The binder, a nanobody, covered a patch of strands and adjoining loops on a DUF4382 domain-containing protein from Flavipsychrobacter stenotrophus, using both CDR and framework residues.

Target: MTLFIWSSCTKAEKNVTEQPTNELLTTVQLKAVNTQDPTDTPSAKWVSIPGGSLDTSNAVLYLKNSAVYDLSVIFLDESKTPASDITADIRARGNYHLVCFGISGALSLGIVPTDHDTNSPSLPIGLRNRVTTNLIGTGNLEVTLHHQPNVKNGDCAPGSIDADVNFRVHVD

Starting binder: EVQLVESGGGLVQAGGSLRLSCVASGITISISAMAWYRQPPGNERDWVATIIGDIIDYADSVKGRFTVSRDNAKNTLYLQMNSLEPEDTATYYCWDANRYIWGQGTLVTVSS

In silico complex, binder last:
């Protein structure tokens, strides 16, 4: 028996005054600190502002070989002044987000997330990672931000992709 | 189909030793970045160790007590756990960083 309920016209209205969000994910930064040498603090920055400039000139990360880094992934809206920190919102909604890494070319890295969400059981988010280098080489590091409401299981496949950016990585 | 299957968990007294295995199928562990994680009851899933090529990195809490190795012919990752403490009680997971694949976990209980 199929019951057709007309009361679906009462779709949940939000109980607050809504303003259109104008936050744009324009910027992805990688900031790393060598765990064995805190003066070794490489960083990289990818920027694409709609209707403005694309700037990938600083989307290059230089790492030392045979080293271990603590890596932070940072998301910003730099179309605003001051820039809006999207990372904090992602972390606050960590139960729905996963940052994933794709490695290609002559690049070999061990990247493992070291943060966690508040699911039960908890799962990584990937905003904080431990990175181990083992071979000299150059390649591509793809960084993807996944939105996985109610389907997060630690795998990158579920959900949708909110950001997909590429960095050149040199391990010397 | 890609799978990671952990085994070797169990009940052990403090000060004891235990070896965990993670058997992989559908991937080749010798060319993957592999890791061990653990999740204590009611707590967060914590990173334990990473292996890539010949380089192994350990969390400070396990350095000197835990050893990672692999057997490429058996496509198996190992975690040798020595000098176990009650704080090592957790479900242990292996993880493939290249494919973002988790095993199902194996429970280790360390009694005092």
């Amino acid at each position: 028996m199929t019951l057709f309920i007309w009361s679906s016209c009462t779709k949940a209205e939000k109980n607050v005054t809504e303003q259109p969000t104008n936050e744009l994910l324009t910027t992805v930064q990688l900031k790393a600190v060598n765990t064995q040498d805190p003066t070794d603090t490489p960083s990289a920055k990818w920027v694409s502002i709609p209707g403005g400039s694309l700037d990938t000139s600083n989307a290059v990360l230089y790492l030392k070989n045979s080293a271990v880094y603590d890596l932070s992934v940072i998301f910003l809206d730099e179309s605003k002044t001051p820039a809006s920190d999207i990372t904090a919102d992602i972390r606050a909604r960590g139960n729905y987000h996963l940052v994933c890494f794709g490695i290609s070319g002559a690049l070999s890295l061990g990247i493992v997330p070291t943060d966690h969400d508040t699911n039960s059981p908890s799962l990584p988010i990937g905003l904080r990672n431990r990175v181990t280098t083992n071979l000299i080489g150059t390649g591509n590091l793809e960084v993807t931000l996944h939105h996985q409401p109610n389907v997060k299981n630690g795998d990158c496949a579920p959900g949708s992709i909110d950001a997909d950016v590429n960095f050149r990585v040199h391990v010397d | 189909e890609v799978q990671l299957v952990e085994s070797g968990g169990g009940l052990v007294q403090a000060g004891g030793s235990l070896r965990l295995s993670c058997v992989a199928s559908g991937i080749t562990i010798s060319i993957s970045a592999m890791a061990w994680y653990r999740q204590p009851p009611g707590n967060e899933r914590d990173w334990v160790a990473t292996i890539i090529g010949d380089i192994i990195d350990y969390a400070d809490s396990v350095k000197g007590r835990f050893t990672v190795s692999r057997d490429n012919a058996k496509n198996t990752l190992y975690l040798q756990m020595n000098s176990l403490e009650p704080e090592d009680t957790a479900t242990y997971y292996c993880w493939d960083a290249n494919r973002y694949i988790w095993g199902q976990g194996t429970l280790v209980t360390v009694s005092s």

Every structure and binding effect described here was predicted by computation, not measured. Residues were numbered sequentially along each chain, without an antibody numbering scheme. Mutations were always in the binder, and each variant was compared with the reference, the best design up to then.

## Variant 1

T to S at position 50 shortened a CDR2 side chain that rested on target V112. Modeling suggested that the binder lost much of its affinity. No reliable pose emerged; the missing methyl may have mattered in these surroundings.

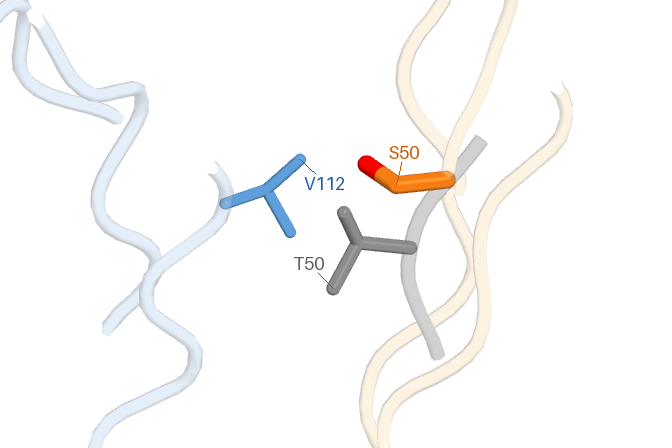
T to S at position 50 beside target V112, with the old side chain gray, the new one orange and target residues blue. These views use one predicted model apiece and draw its polar contacts as dashes; some don't hold up in repeat predictions, and the text doesn't count them.

## Variant 2

I to T at position 55 changed a CDR2 residue touching target T132 and N134. Introducing it increased predicted affinity, and this became the reference. T55 kept only the T132 contact; a smaller, polar side chain probably suited these polar neighbors.

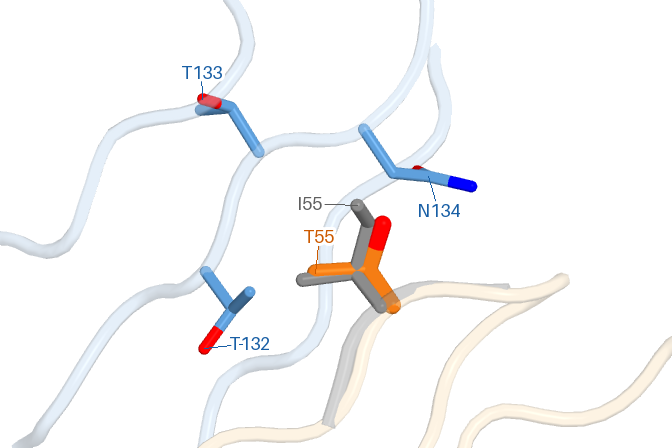
I to T at position 55, with target T132, T133 and N134.

## Variant 3

Y to F at position 100 altered a CDR3 residue that lay against target C100 and C156 and hydrogen-bonded to the F101 backbone. The modeled hold was far weaker. The pose was uncertain, plausibly because phenylalanine lacks the hydrogen-bonding hydroxyl.

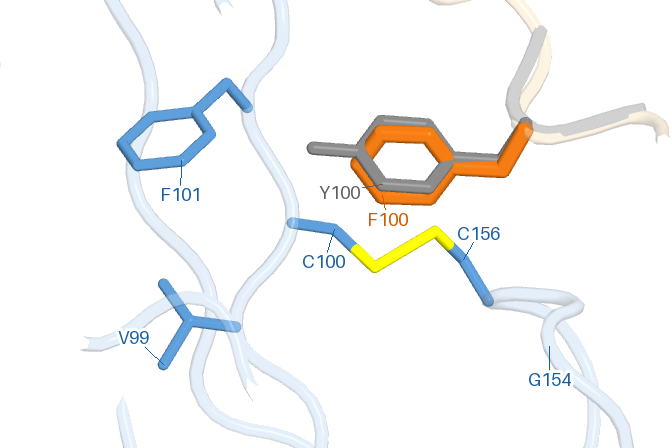
Y to F at position 100, overlaid on the reference pose near target C100, F101 and C156.

## Variant 4

W to L at position 95 replaced the CDR3 ring covering target V112 and P113. Predicted engagement fell sharply, with no dependable pose. Leucine may have been too small to cover this hydrophobic pair.

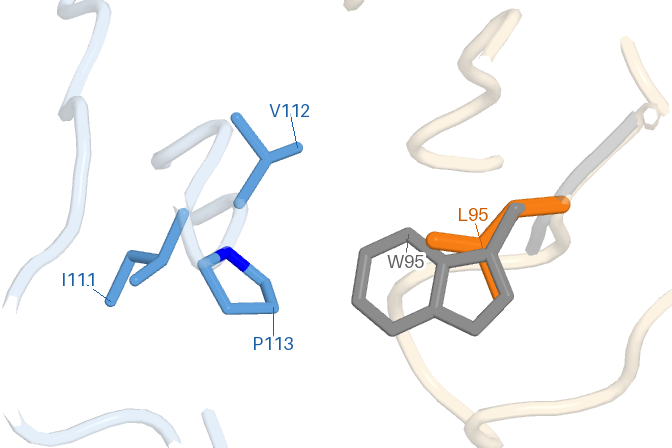
W to L at position 95, overlaid on the reference pose near target V112 and P113.

## Variant 5

Y to L at position 100 replaced the tyrosine contacting target C100, F101 and C156. Modeling suggested a large loss of affinity. The binder could not be placed reliably, perhaps because this design depended on the tyrosine's hydrogen bond.

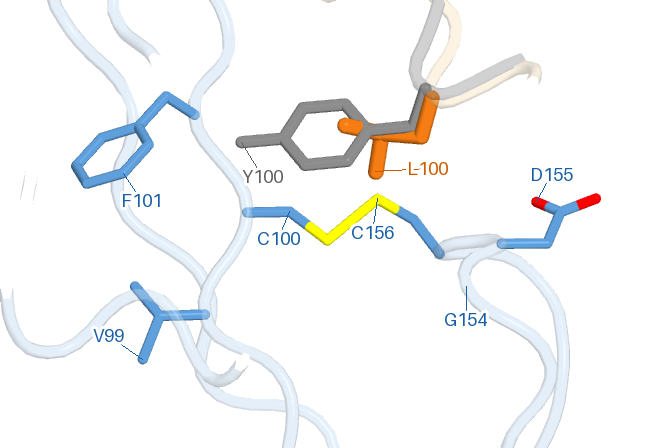
Y to L at position 100, overlaid on the reference pose near target C100, F101 and C156.

## Variant 6

D to W at position 57 was paired with Y to F at position 100. D57, in CDR2, had touched target V68 and formed a salt bridge with R130; Y100 had bonded to target F101. The pair greatly decreased predicted affinity and left no trustworthy pose. The phenylalanine alone had already done that, so the tryptophan's effect remained unknown.

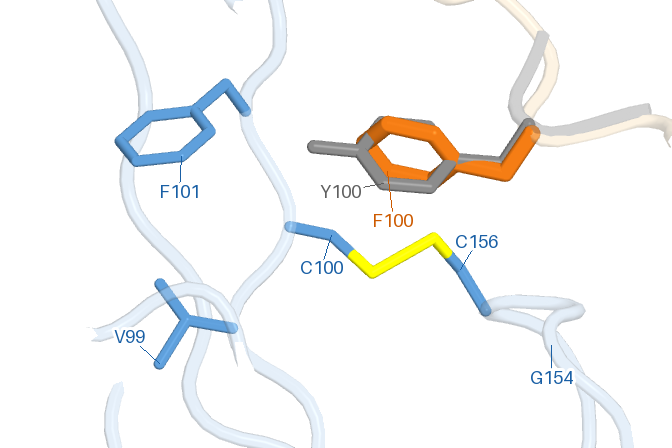
Y to F at position 100, overlaid on the reference pose near target C100, F101 and C156.

## Variant 7

G to R at position 53 enlarged a CDR2 residue that grazed target N134. The computed hold was much weaker. R53 met N134 and binder I52 gained target G110, so the contacts did not explain the loss. The loop may have needed glycine's flexibility.

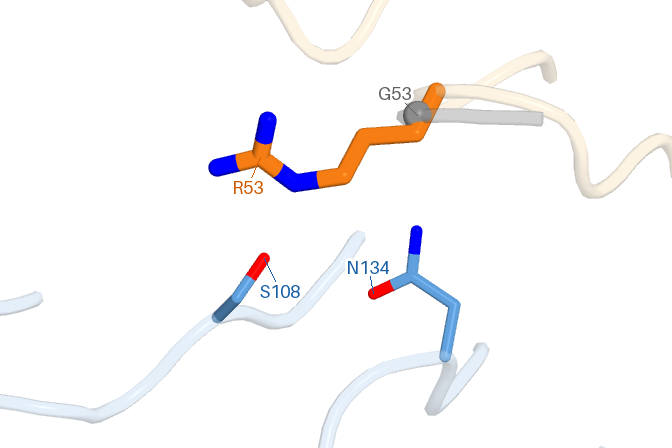
G to R at position 53, with target S108 and N134.

## Variant 8

T to S at position 50 was combined with I to F at position 52, in CDR2. T50 had touched target V112; I52 had touched S108, L109, T132 and N134, with a backbone hydrogen bond to N134. Predicted engagement improved, and both mutations entered the reference.

S50 and F52 kept those contacts, and F52 and binder A33 reached target G110. Binder W47 lost target V112, and D57 lost V68. The ring may have covered this stretch more fully, but neither mutation was isolated in this background.

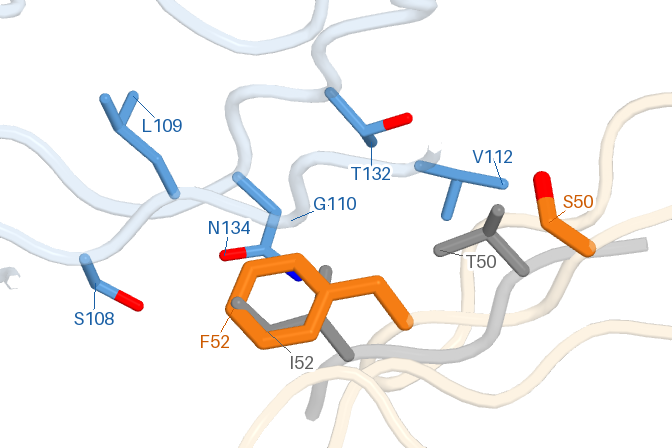
I to F at position 52 and T to S at position 50, with target S108, L109, G110, V112, T132 and N134.

## Variant 9

F to T at position 52 removed the ring spanning target S108, L109, G110, T132 and N134. Modeling suggested a steep drop in affinity. T52 kept the backbone hydrogen bond but packed only against G110 and T132, so lost coverage was the likely cause.

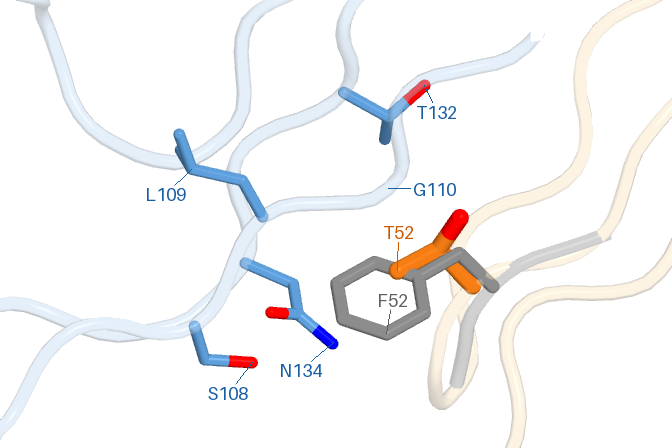
F to T at position 52, with target S108, L109, G110, T132 and N134.

## Variant 10

F to I at position 52 came with Y to D at position 58, replacing that same ring and a CDR2 residue that brushed target R130. Together they greatly decreased predicted affinity, and the pose was unresolved. As in variant 1, S50 with I52 fared poorly, though D58 could have contributed.

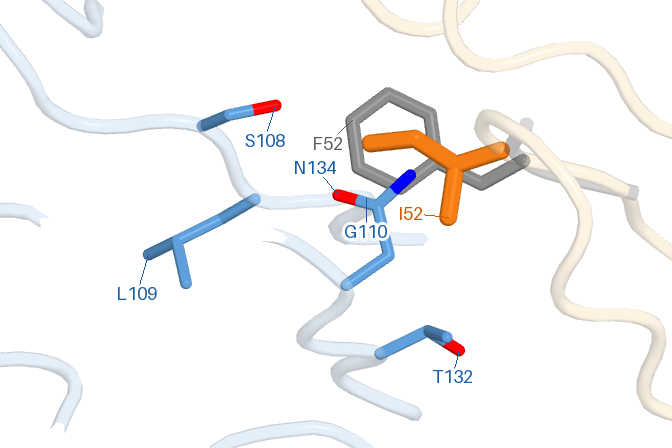
F to I at position 52, with target S108, L109, G110, T132 and N134.

## Variant 11

F to P at position 52 and G to Y at position 53 changed neighboring residues near target N134. The modeled hold was far weaker, with no credible pose. Losing the ring, losing glycine or stiffening the backbone could each have been responsible.

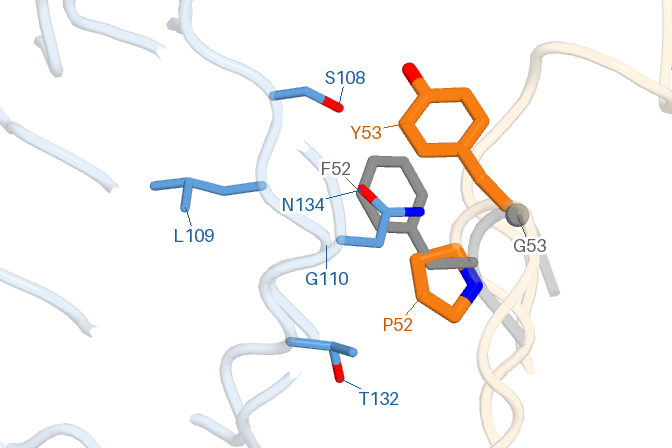
F to P at position 52 and G to Y at position 53, with target S108, L109, G110, T132 and N134.

## Variant 12

F to L at position 52 put an aliphatic side chain where the ring had covered target S108 through G110, T132 and N134. Predicted engagement was reduced. L52 lost S108, G110 and the backbone hydrogen bond, suggesting that hydrophobicity could not replace the ring's breadth.

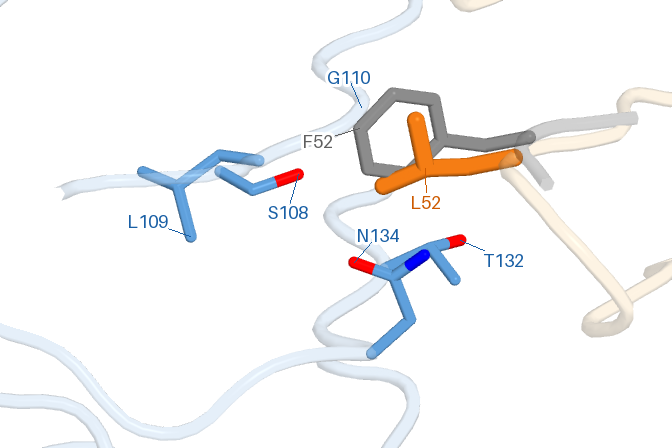
F to L at position 52, with target S108, L109, G110, T132 and N134.

## Variant 13

A to G at position 97 removed a CDR3 methyl that only skimmed target I111. Modeling suggested that the binder gained affinity, making this the reference. G97 made no lasting contact, but framework Q39 gained a hydrogen bond to the target S122 backbone. Extra room or flexibility may have let the binder settle.

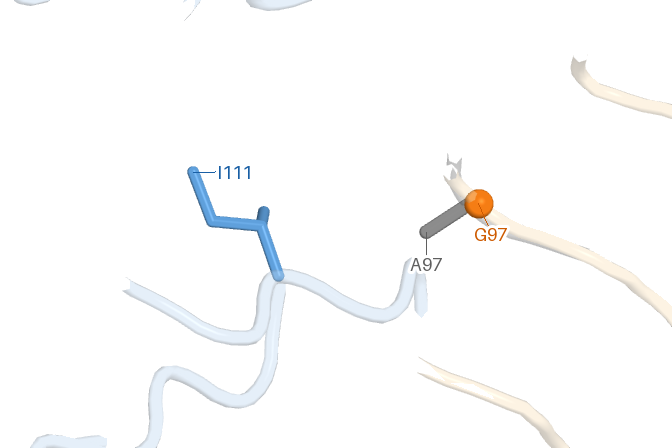
A to G at position 97, with target I111.

## Variant 14

Y to L at position 100 was tried on this newer reference, where Y100 still contacted target C100, F101 and C156. It left predicted affinity about unchanged and was not kept. L100 only grazed target G154 and C156. Binder Y37 and R45 gained target H116 while E44 lost it, and hydrogen bonds from Q39 and F52 disappeared. The intervening mutations had apparently lessened dependence on the tyrosine.

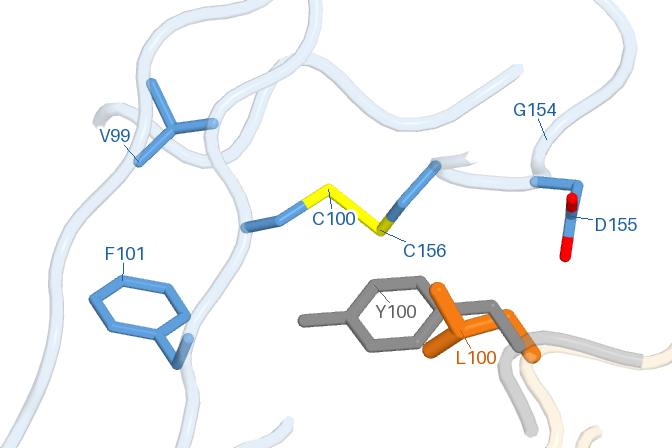
Y to L at position 100, with target C100, F101, G154 and C156.

## Variant 15

W to Y at position 95 put a smaller ring where tryptophan had covered target V112 and P113. The computed hold was stronger, and this became the reference. Y95 kept both contacts; binder A35 gained V112 and Y37 packed against P113, although S50 lost V112 and F52 lost its backbone hydrogen bond. Tyrosine probably preserved the aromatic cover that leucine lacked while letting neighbors approach.

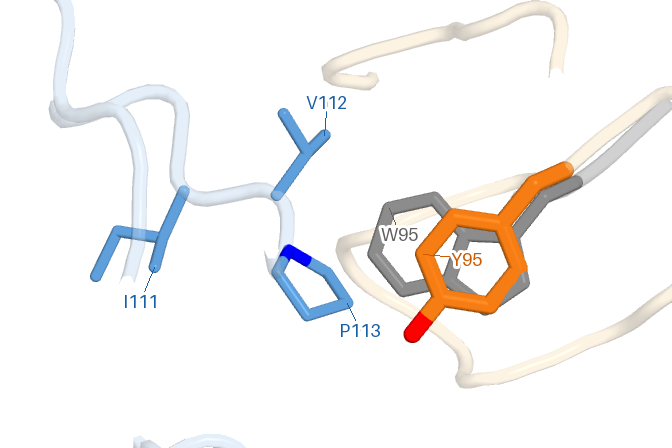
W to Y at position 95, with target I111, V112 and P113.

## Variant 16

A to Q at position 33 lengthened a CDR1 residue resting on target G110. Predicted engagement dropped greatly. Q33 kept G110 and added V112, while binder A35 lost V112. Although other contacts were gained too, a long polar side chain probably fitted this nonpolar spot poorly.

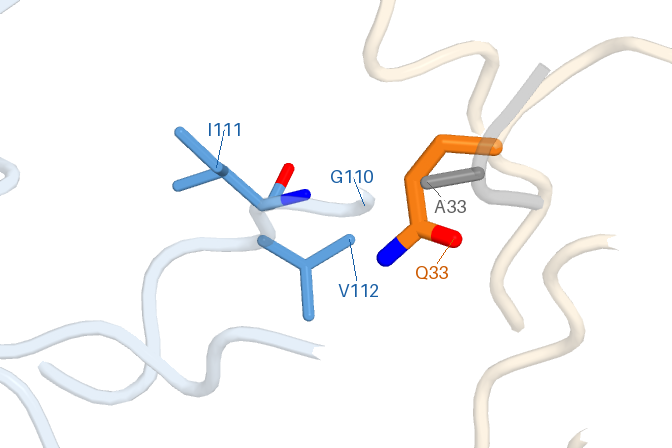
A to Q at position 33, with target G110, I111 and V112.

## Variant 17

G to H at position 97 added a ring where glycine had lightly touched target I111 and V112. Modeling suggested a large loss of affinity, with no settled pose. Crowding seemed likely, consistent with glycine outperforming even alanine.

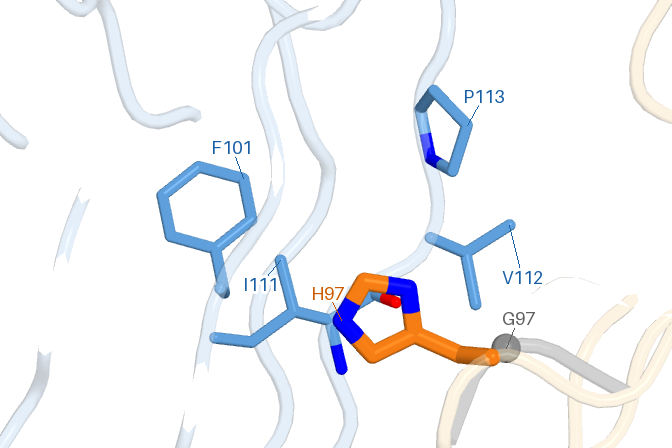
G to H at position 97, with target F101, I111, V112 and P113.

## Variant 18

T to Q at position 55 and D to Q at position 57 replaced a contact with target T132 and the salt-bridge partner of target R130. They greatly decreased predicted affinity. Q55 still touched T132 and Q57 touched V68 and R130, but the salt bridge was gone. Lost charge pairing was a plausible cause, though the mutations were not separated.

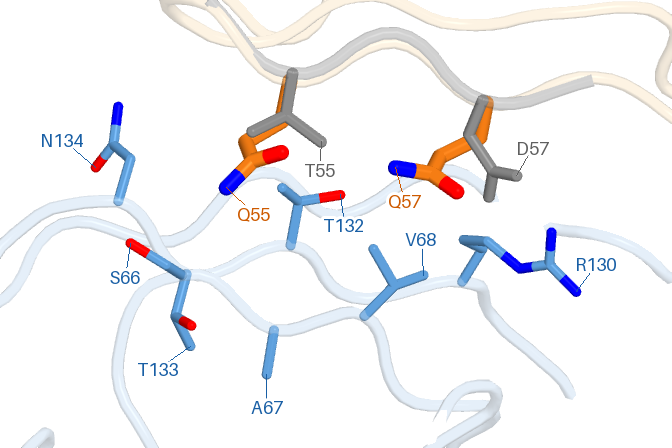
T to Q at position 55 and D to Q at position 57, with target V68, R130, T132 and N134.

## What the predictions favored

The best design was variant 15, which had a confident modeled interface and was predicted to bind far better than the start. It carried T to S at position 50, I to F at 52, I to T at 55, W to Y at 95 and A to G at 97.

Final binder: EVQLVESGGGLVQAGGSLRLSCVASGITISISAMAWYRQPPGNERDWVASIFGDTIDYADSVKGRFTVSRDNAKNTLYLQMNSLEPEDTATYYCYDGNRYIWGQGTLVTVSS

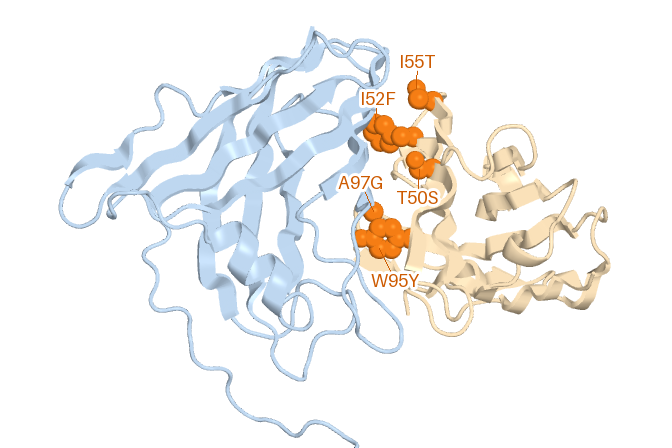
The final complex, target pale blue and binder pale orange, with side chains differing from the start as orange spheres.

The predictions favored aromatic cover at two sites: binder F52 across target S108 through G110, T132 and N134, and binder Y95 over V112 and P113. Small binder residues suited the surroundings: A33, G53, T55 and G97. Binder D57 paired with target R130 and appeared worth keeping, although it was never changed alone. Binder Y100 bonded to the target F101 backbone and mattered greatly early on, but leucine was later tolerated. Framework Y37, Q39, E44, R45, W47 and W102 completed the interface, and none was mutated.

The predictions argued against nonaromatic side chains at binder positions 52 and 95, added bulk at 33, 53 and 97, and serine at 50 without phenylalanine at 52.